# Minibinder substitutions at the surface of YjhB

The target is the Actinomycetes ADP-ribose pyrophosphatase YjhB, of the NUDIX family: MPSTFPISVKGVVLAPAERVLLLRNDRAEWELPGGRIEIGETPEECVAREILEETGWRVRTGPILDSWMYWIAAAGKHVFVVTYGCYPESDVEPVVSHEHEEIGLFSPSETDGLNLPDGYRRSIATWLSAGRGGSGGPPAPAPERCGCRPDR

The starting design is a 92-residue minibinder: GDYDFGFGFGLDFQIEAFGSPVAEFGTEEEKKEYKRLYEAYKADPNSKEARKNLADFNIAFLFNYIDSQGLKYSPELKAHLARNIRKKYLNQ

This is the structural model for those sequences.
């Protein structure tokens, strides 16, 4: 518990059909995957490392989406949050890490009922808008059925 | 505007939150200077000069703190943080 300034970097990762990857923490909040930057790595490296550690999903970190100072009432402290858009690098479904009790992929409408902080909601909306607006977002993978779909 | 600022508790919260690292991690001289700038802002929250001085101080403190900790922030992220902090202070 160093007395270092707490900075957290988070990533928005989209699965097919615009489903966003979220993790449920021990405060019953849904959050974007990510964590704290370690000495010797860039924030972009940290985002990818944390997502891989937390979910098993390999990603490439894309552009910065937003930043803000977030008050965590339960912890009695501020965290400076930076969010990035991310691109999945595999079709493998995410797996739950030991750090979070639950992992989910949610369409935008499914997030309406979640305990999901506003800053994360804005970041998700920003990344969805970038993907719908053209280049810069990952292409949606074609639906797969075993052996049935020709390669495009 | 100054009218919305007087009623915007959430906006004041972000301005105060950006000063919390100075209060926790600053030297006594940095804490004293932050307090002077913050009081000038509180005395006239619509002063663009007071807001700019406070934003510039917090940005400089943040970058000096990041560097002192050996953290590798990209030039793109540093530029984003500076722009975002100025935006919070100047464009309420």
């Amino acid at each position: 518990m160093p007395s270092t300034f707490p900075i957290s970097v988070k990533g928005v990762v989209l699965a097919p059909a615009e489903r966003v990857l979220l993790l449920r923490n021990d405060r019953a909040e849904w959050e974007l995957p990510g964590g704290r930057i370690e000495i010797g790595e860039t924030p972009e490296e940290c985002v990818a490392r944390e997502i891989l550690e937390e979910t098993g999903w390999r990603v490439r970190t894309g552009p910065i989406l937003d930043s803000w100072m977030y008050w965590i009432a339960a912890a009695g402290k501020h965290v400076f949050v930076v969010t990035y858009g991310c691109y999945p690098e595999s079709d493998v479904e995410p797996v739950v890490s030991h750090e979070h009790e639950e992992i989910g992929l949610f369409s935008p409408s499914e997030t309406d009922g979640l305990n999901l902080p506003d800053g994360y909601r804005r970041s998700i909306a920003t990344w969805l808008s970038a993907g719908r607006g053209g280049s810069g977002g990952p292409p949606a993978p074609a639906p797969e059925r075993c052996g049935c779909r020709p390669d495009r | 505007g100054d009218y919305d600022f007087g009623f915007g508790f959430g906006l004041d919260f972000q301005i105060e939150a950006f000063g919390s690292p100075v209060a926790e991690f600053g030297t006594e001289e940095e804490k004293k200077e932050y307090k002077r700038l913050y009081e000038a802002y509180k005395a006239d929250p619509n002063s663009k000069e007071a807001r700019k001085n406070l934003a510039d101080f917090n940005i400089a403190f943040l970058f000096n703190y990041i560097d002192s900790q050996g953290l590798k922030y990209s030039p793109e992220l540093k530029a984003h943080l500076a722009r975002n902090i100025r935006k919070k202070y100047l464009n309420q």

The target site combines hydrophobic strand residues (I7, M69, W71, F80, V82) with polar D66 and S67. It also includes the S3–F5 loop, I64, and the stretch from I37 to P43. The binder meets it mainly with helices 2, 4 and 5 and the loop between the last two.

All structures and outcomes here reflect a computer model's judgment of the interface, not laboratory measurements. Below, residues belong to the binder unless marked as the target's.

1. Problem: In helix 5, L77 rests against target P43, I64 and V82. What does L77->V do? Solution: It is predicted to be very harmful, and the starting design remains the running best. No reliable pose emerges, perhaps because the shorter valine cannot span this hydrophobic patch.

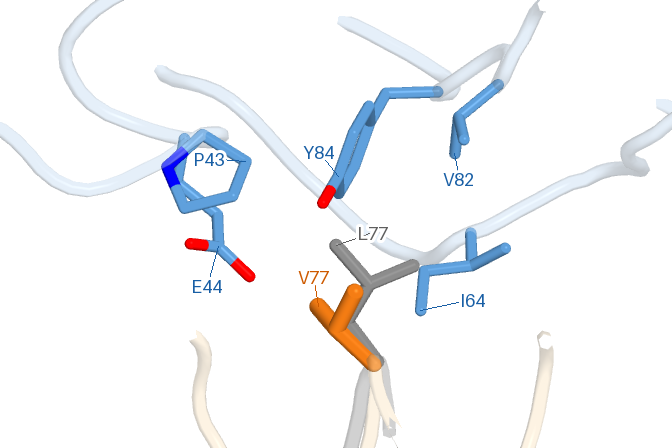
L77->V on the earlier pose near target P43, I64 and V82, with the old side chain gray, the new one orange and target residues blue. In every panel, a dashed line is a polar contact in that particular model; the text follows the consensus of the predictions, so the two can differ.

2. Problem: Loop residue K72 lies against target G40 and T42. How does K72->N fare? Solution: This substitution is also predicted to be very harmful. The binder's placement becomes uncertain; asparagine may lack the reach of lysine's long side chain.

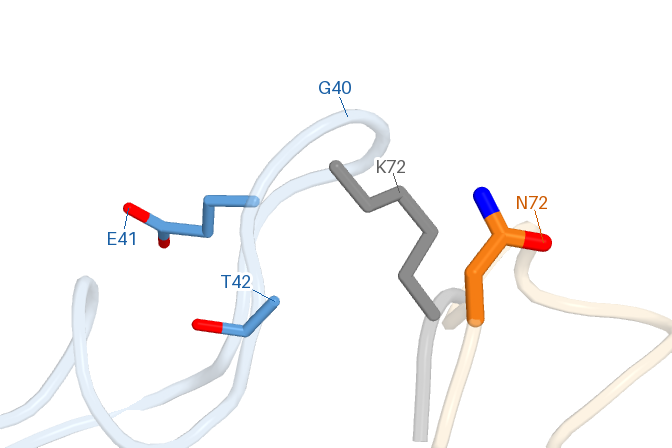
K72->N on the earlier pose, beside target G40, E41 and T42.

3. Problem: L62 in helix 4 touches target F5, while L77 meets target P43, I64 and V82. What follows from L62->F/L77->M? Solution: The pair is predicted to be harmful and gives no dependable pose. Both residues stay hydrophobic, which suggests a problem of shape, but neither can be blamed individually.

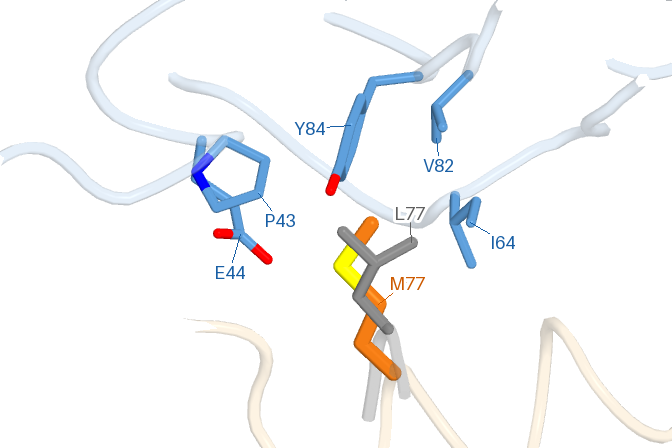
L77->M near target P43, I64 and V82.

4. Problem: Q14 in helix 2 has no consistent target partner. Does Q14->I matter? Solution: It does, and is predicted to be harmful. The binder cannot be placed with confidence, and the starting contacts do not explain why.

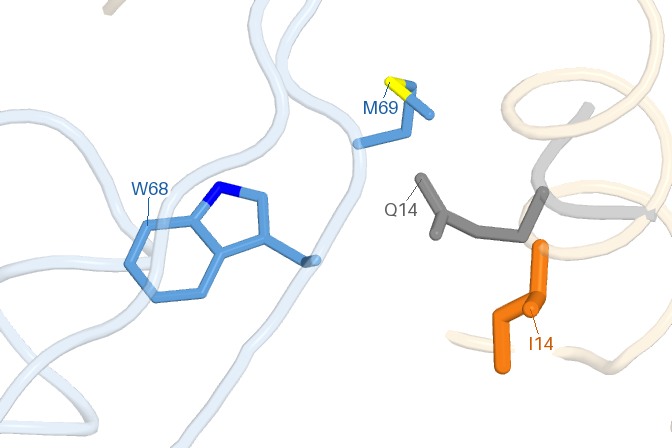
Q14->I beside target W68 and M69.

5. Problem: L81 in helix 5 leans on target F80. What happens with L81->Y? Solution: Tyrosine is predicted to be very harmful here. No trustworthy pose results, possibly because the large, polar-tipped ring does not fit where leucine does.

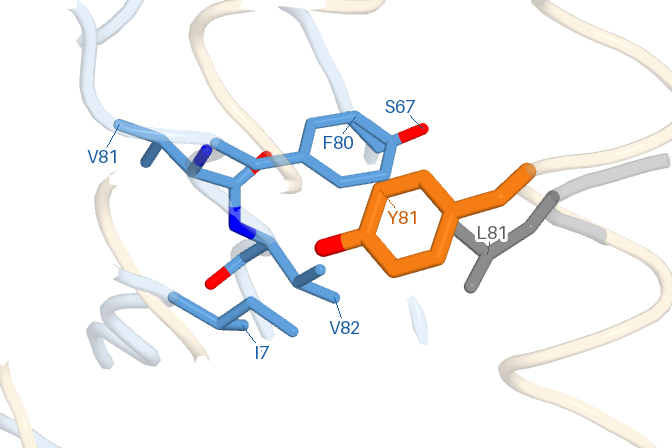
L81->Y on the earlier pose, near target I7, S67, F80 and V82.

6. Problem: Q69 in helix 4 only grazes target T4 and I39. What is the effect of Q69->R? Solution: It is predicted to be very harmful, leaving the pose unresolved. Added length or positive charge may be responsible, though such faint contacts explain little.

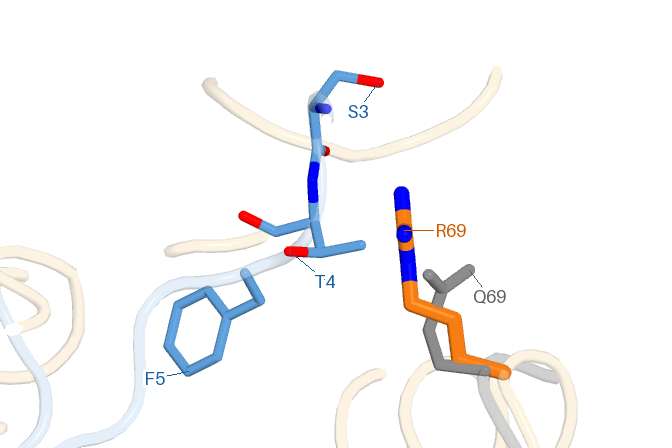
Q69->R on the earlier pose, near target S3, T4 and F5.

7. Problem: F25 in helix 2 covers target S3, T4 and F5. How does F25->I compare? Solution: The exchange is predicted to be harmless but brings no gain, so the running best keeps F25. I25 touches the same residues, while the pose shifts and E76 leaves target I64. An aromatic ring seems unnecessary for covering this loop.

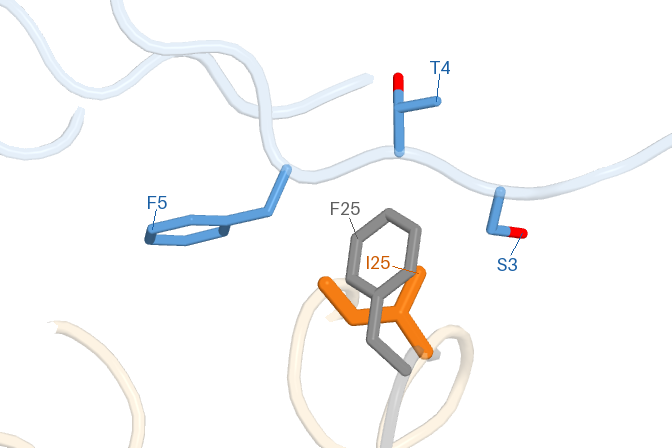
F25->I against target S3, T4 and F5.

8. Problem: A17 in helix 2 sits against target M69. What does A17->I bring? Solution: This change is predicted to be very harmful. The binder has no clear placement, plausibly because a branched side chain crowds a spot where the helix approaches closely.

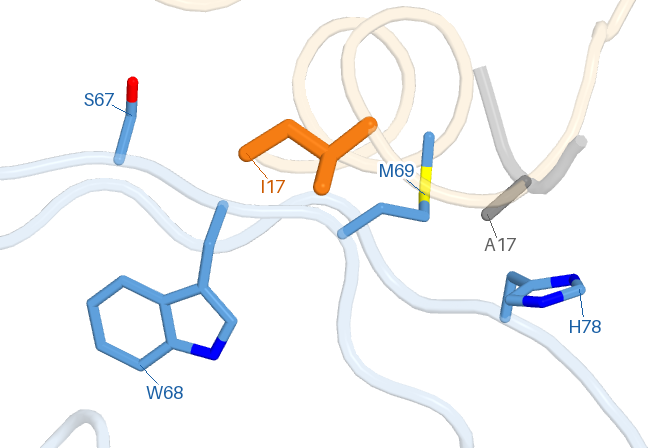
A17->I on the earlier pose, near target W68, M69 and H78.

9. Problem: P21 in helix 2 touches target F5, and L81 touches target F80. What comes of P21->F/L81->I? Solution: Together they are predicted to be very helpful, and this design becomes the running best. F21 reaches target P6, M69, H78 and V79, while I81 stays on target F80. N84 gains a hydrogen bond to target D66 and K88 gains one to the backbone of target S67, although Y65 loses its bond to the backbone of target F5. Phenylalanine may fill more surface and suit a helix better than proline, but neither substitution is tested alone.

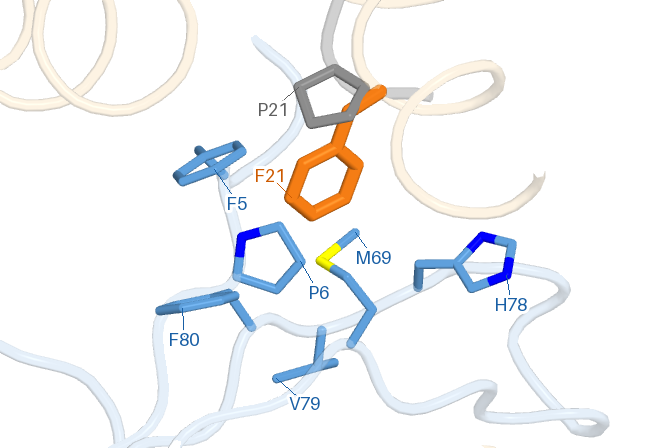
P21->F among target F5, P6, M69, H78 and V79.

10. Problem: Y3 in helix 1 touches target W71, and K72 now runs along target G40, E41 and T42. How does Y3->F/K72->N fare? Solution: The combination is predicted to be harmful. Neither new residue holds a lasting contact, the binder moves, and L71 loses target I37. Design 2 makes N72 a likely contributor, without clearing F3.

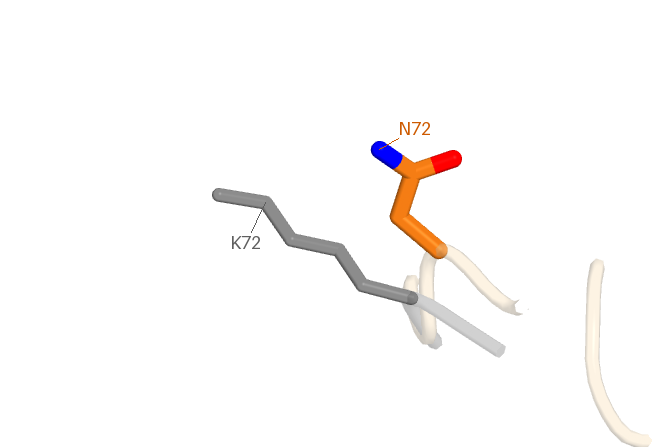
K72->N with the old binder overlaid on the new pose and no target residue near enough to draw.

11. Problem: H80 in helix 5 contacts target I64 and D66. What does H80->Y do? Solution: It is predicted to be helpful and joins the running best. Y80 keeps those contacts and adds a hydrogen bond to the backbone of target L65. The gain could reflect that bond or simply the removal of histidine.

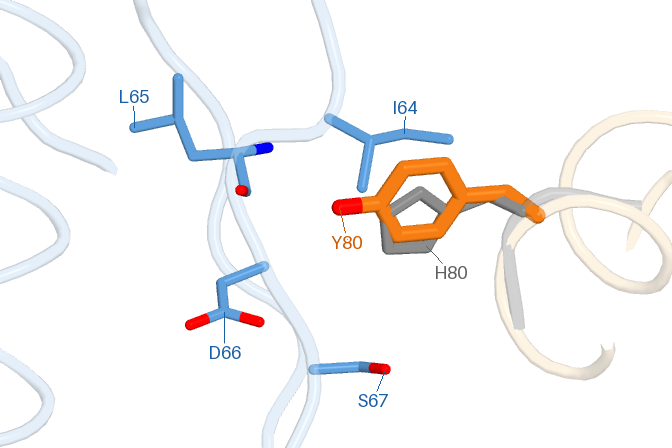
H80->Y beside target I64, L65, D66 and S67.

12. Problem: L77 now rests on target P43 and I64. What is the result of L77->A? Solution: Alanine is predicted to be very harmful, with no reliable pose. As with valine, a smaller side chain probably leaves the hydrophobic patch unfilled.

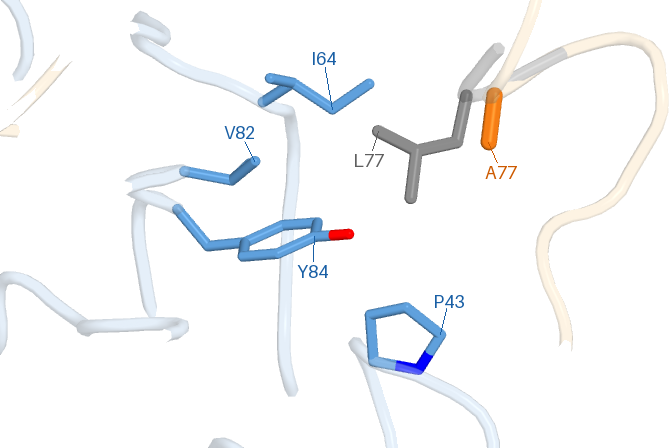
L77->A on the earlier pose, near target P43, I64, V82 and Y84.

13. Problem: I81 lies against target F80. How does I81->Y behave in this background? Solution: The substitution is predicted to be very harmful, and the placement is again uncertain. Taken with design 5, this suggests a space suited to an aliphatic side chain smaller than tyrosine.

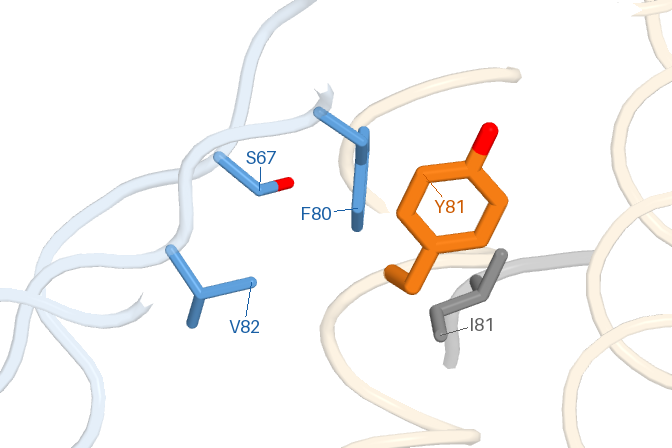
I81->Y near target S67, F80 and V82.

14. Problem: L62 now touches target F80, and loop residue Y73 meets target I37 and P43. What follows from L62->I/Y73->D? Solution: The pair is predicted to be harmful. I62 keeps its partner, but D73 only brushes target T42. In the altered pose, K72 forms a salt bridge with target E45, S74 touches target P43, and E76 approaches the like-charged target E44. Losing the ring's hydrophobic contacts is a plausible cause, though I62 may share the blame.

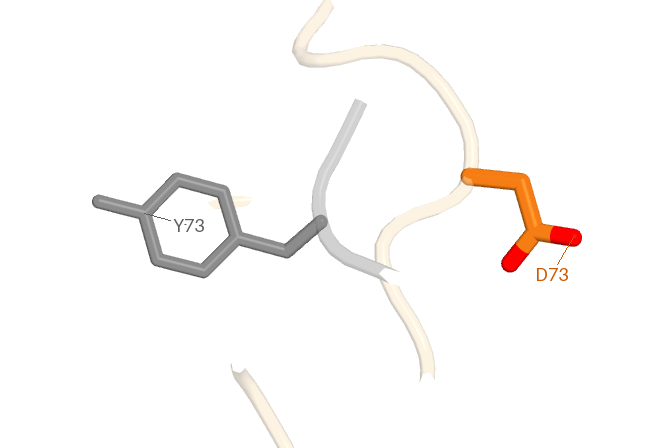
Y73->D with the old binder overlaid on the new pose and no target residue within drawing range.

15. Problem: Y73 still sits on target I37 and P43 in the running best. What does Y73->F change? Solution: Removing the hydroxyl is predicted to be very helpful, and F73 is carried forward. Its partners are unchanged, so contacts alone do not explain the gain. A wholly nonpolar ring may be easier to bury against these hydrophobic residues.

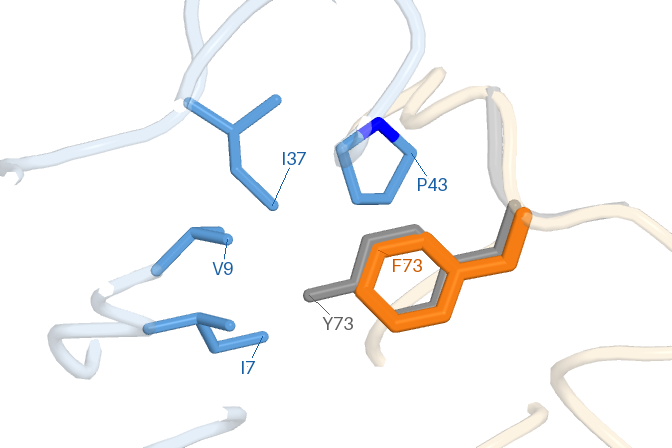
Y73->F among target I7, V9, I37 and P43.

16. Problem: Y80 touches target I64 and hydrogen-bonds to the backbone of target L65. What happens with Y80->G? Solution: It is predicted to be harmless, ranking about level, and the running best keeps Y80. G80 scarcely reaches target I64, but L77 gains contact with target Y84, N84 with target D66, and I85 with target F80. K88 also no longer sits near the like-charged target R122. These adjustments may compensate, and the tyrosine's hydrogen bond appears dispensable.

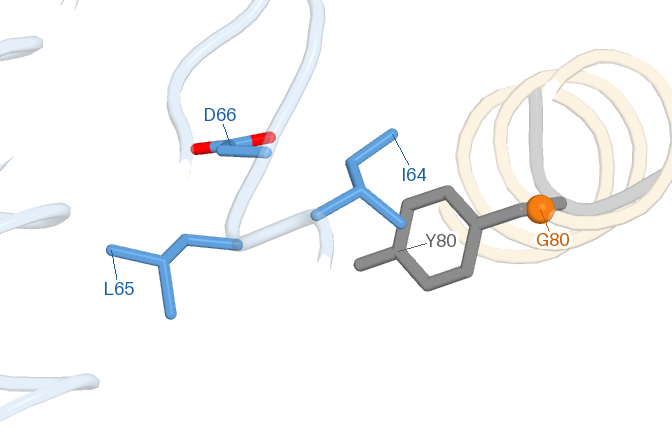
Y80->G beside target I64, L65 and D66.

The best design overall is design 15, which carries P21->F/Y73->F/H80->Y/L81->I and ranks far above the start in the predictions: GDYDFGFGFGLDFQIEAFGSFVAEFGTEEEKKEYKRLYEAYKADPNSKEARKNLADFNIAFLFNYIDSQGLKFSPELKAYIARNIRKKYLNQ

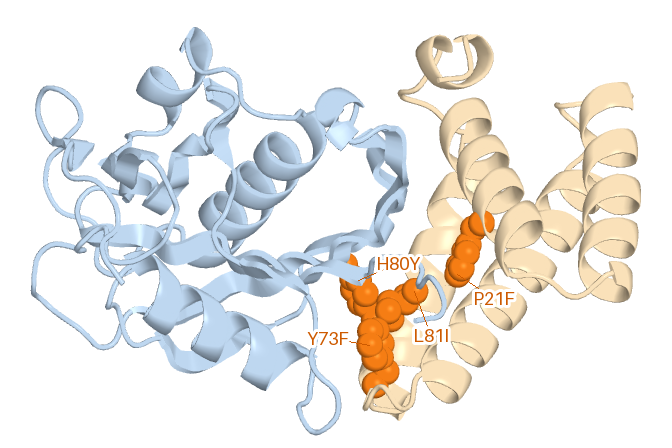
The final complex, with the target pale blue, the binder pale orange and side chains that differ from the start as orange spheres.

The predictions favor a binder that covers this target's hydrophobic surface with closely fitted side chains. In the loop and helix 5, that means F73 on target I37 and P43, L77 on target P43 and I64, and isoleucine or leucine at 81 on target F80. In helix 2, they favor a small A17 against target M69, with F21 (tested only alongside I81) on target F5 and M69 in the final model. Position 25 accepts phenylalanine or isoleucine. At position 80, tyrosine outranks histidine, yet glycine does about as well as tyrosine.

Polar residues complete the modelled interface. K72 lies along target G40–T42, Q14 and Y65 hydrogen-bond to the backbones of target M69 and F5 respectively, and N84 and K88 engage target D66 and S67.

The predictions argue against shortening the side chain at 72 or 77, and against isoleucine at 14 or 17, arginine at 69 and tyrosine at 81. Aspartate at 73 also looks unfavorable, though it is tested only in a pair.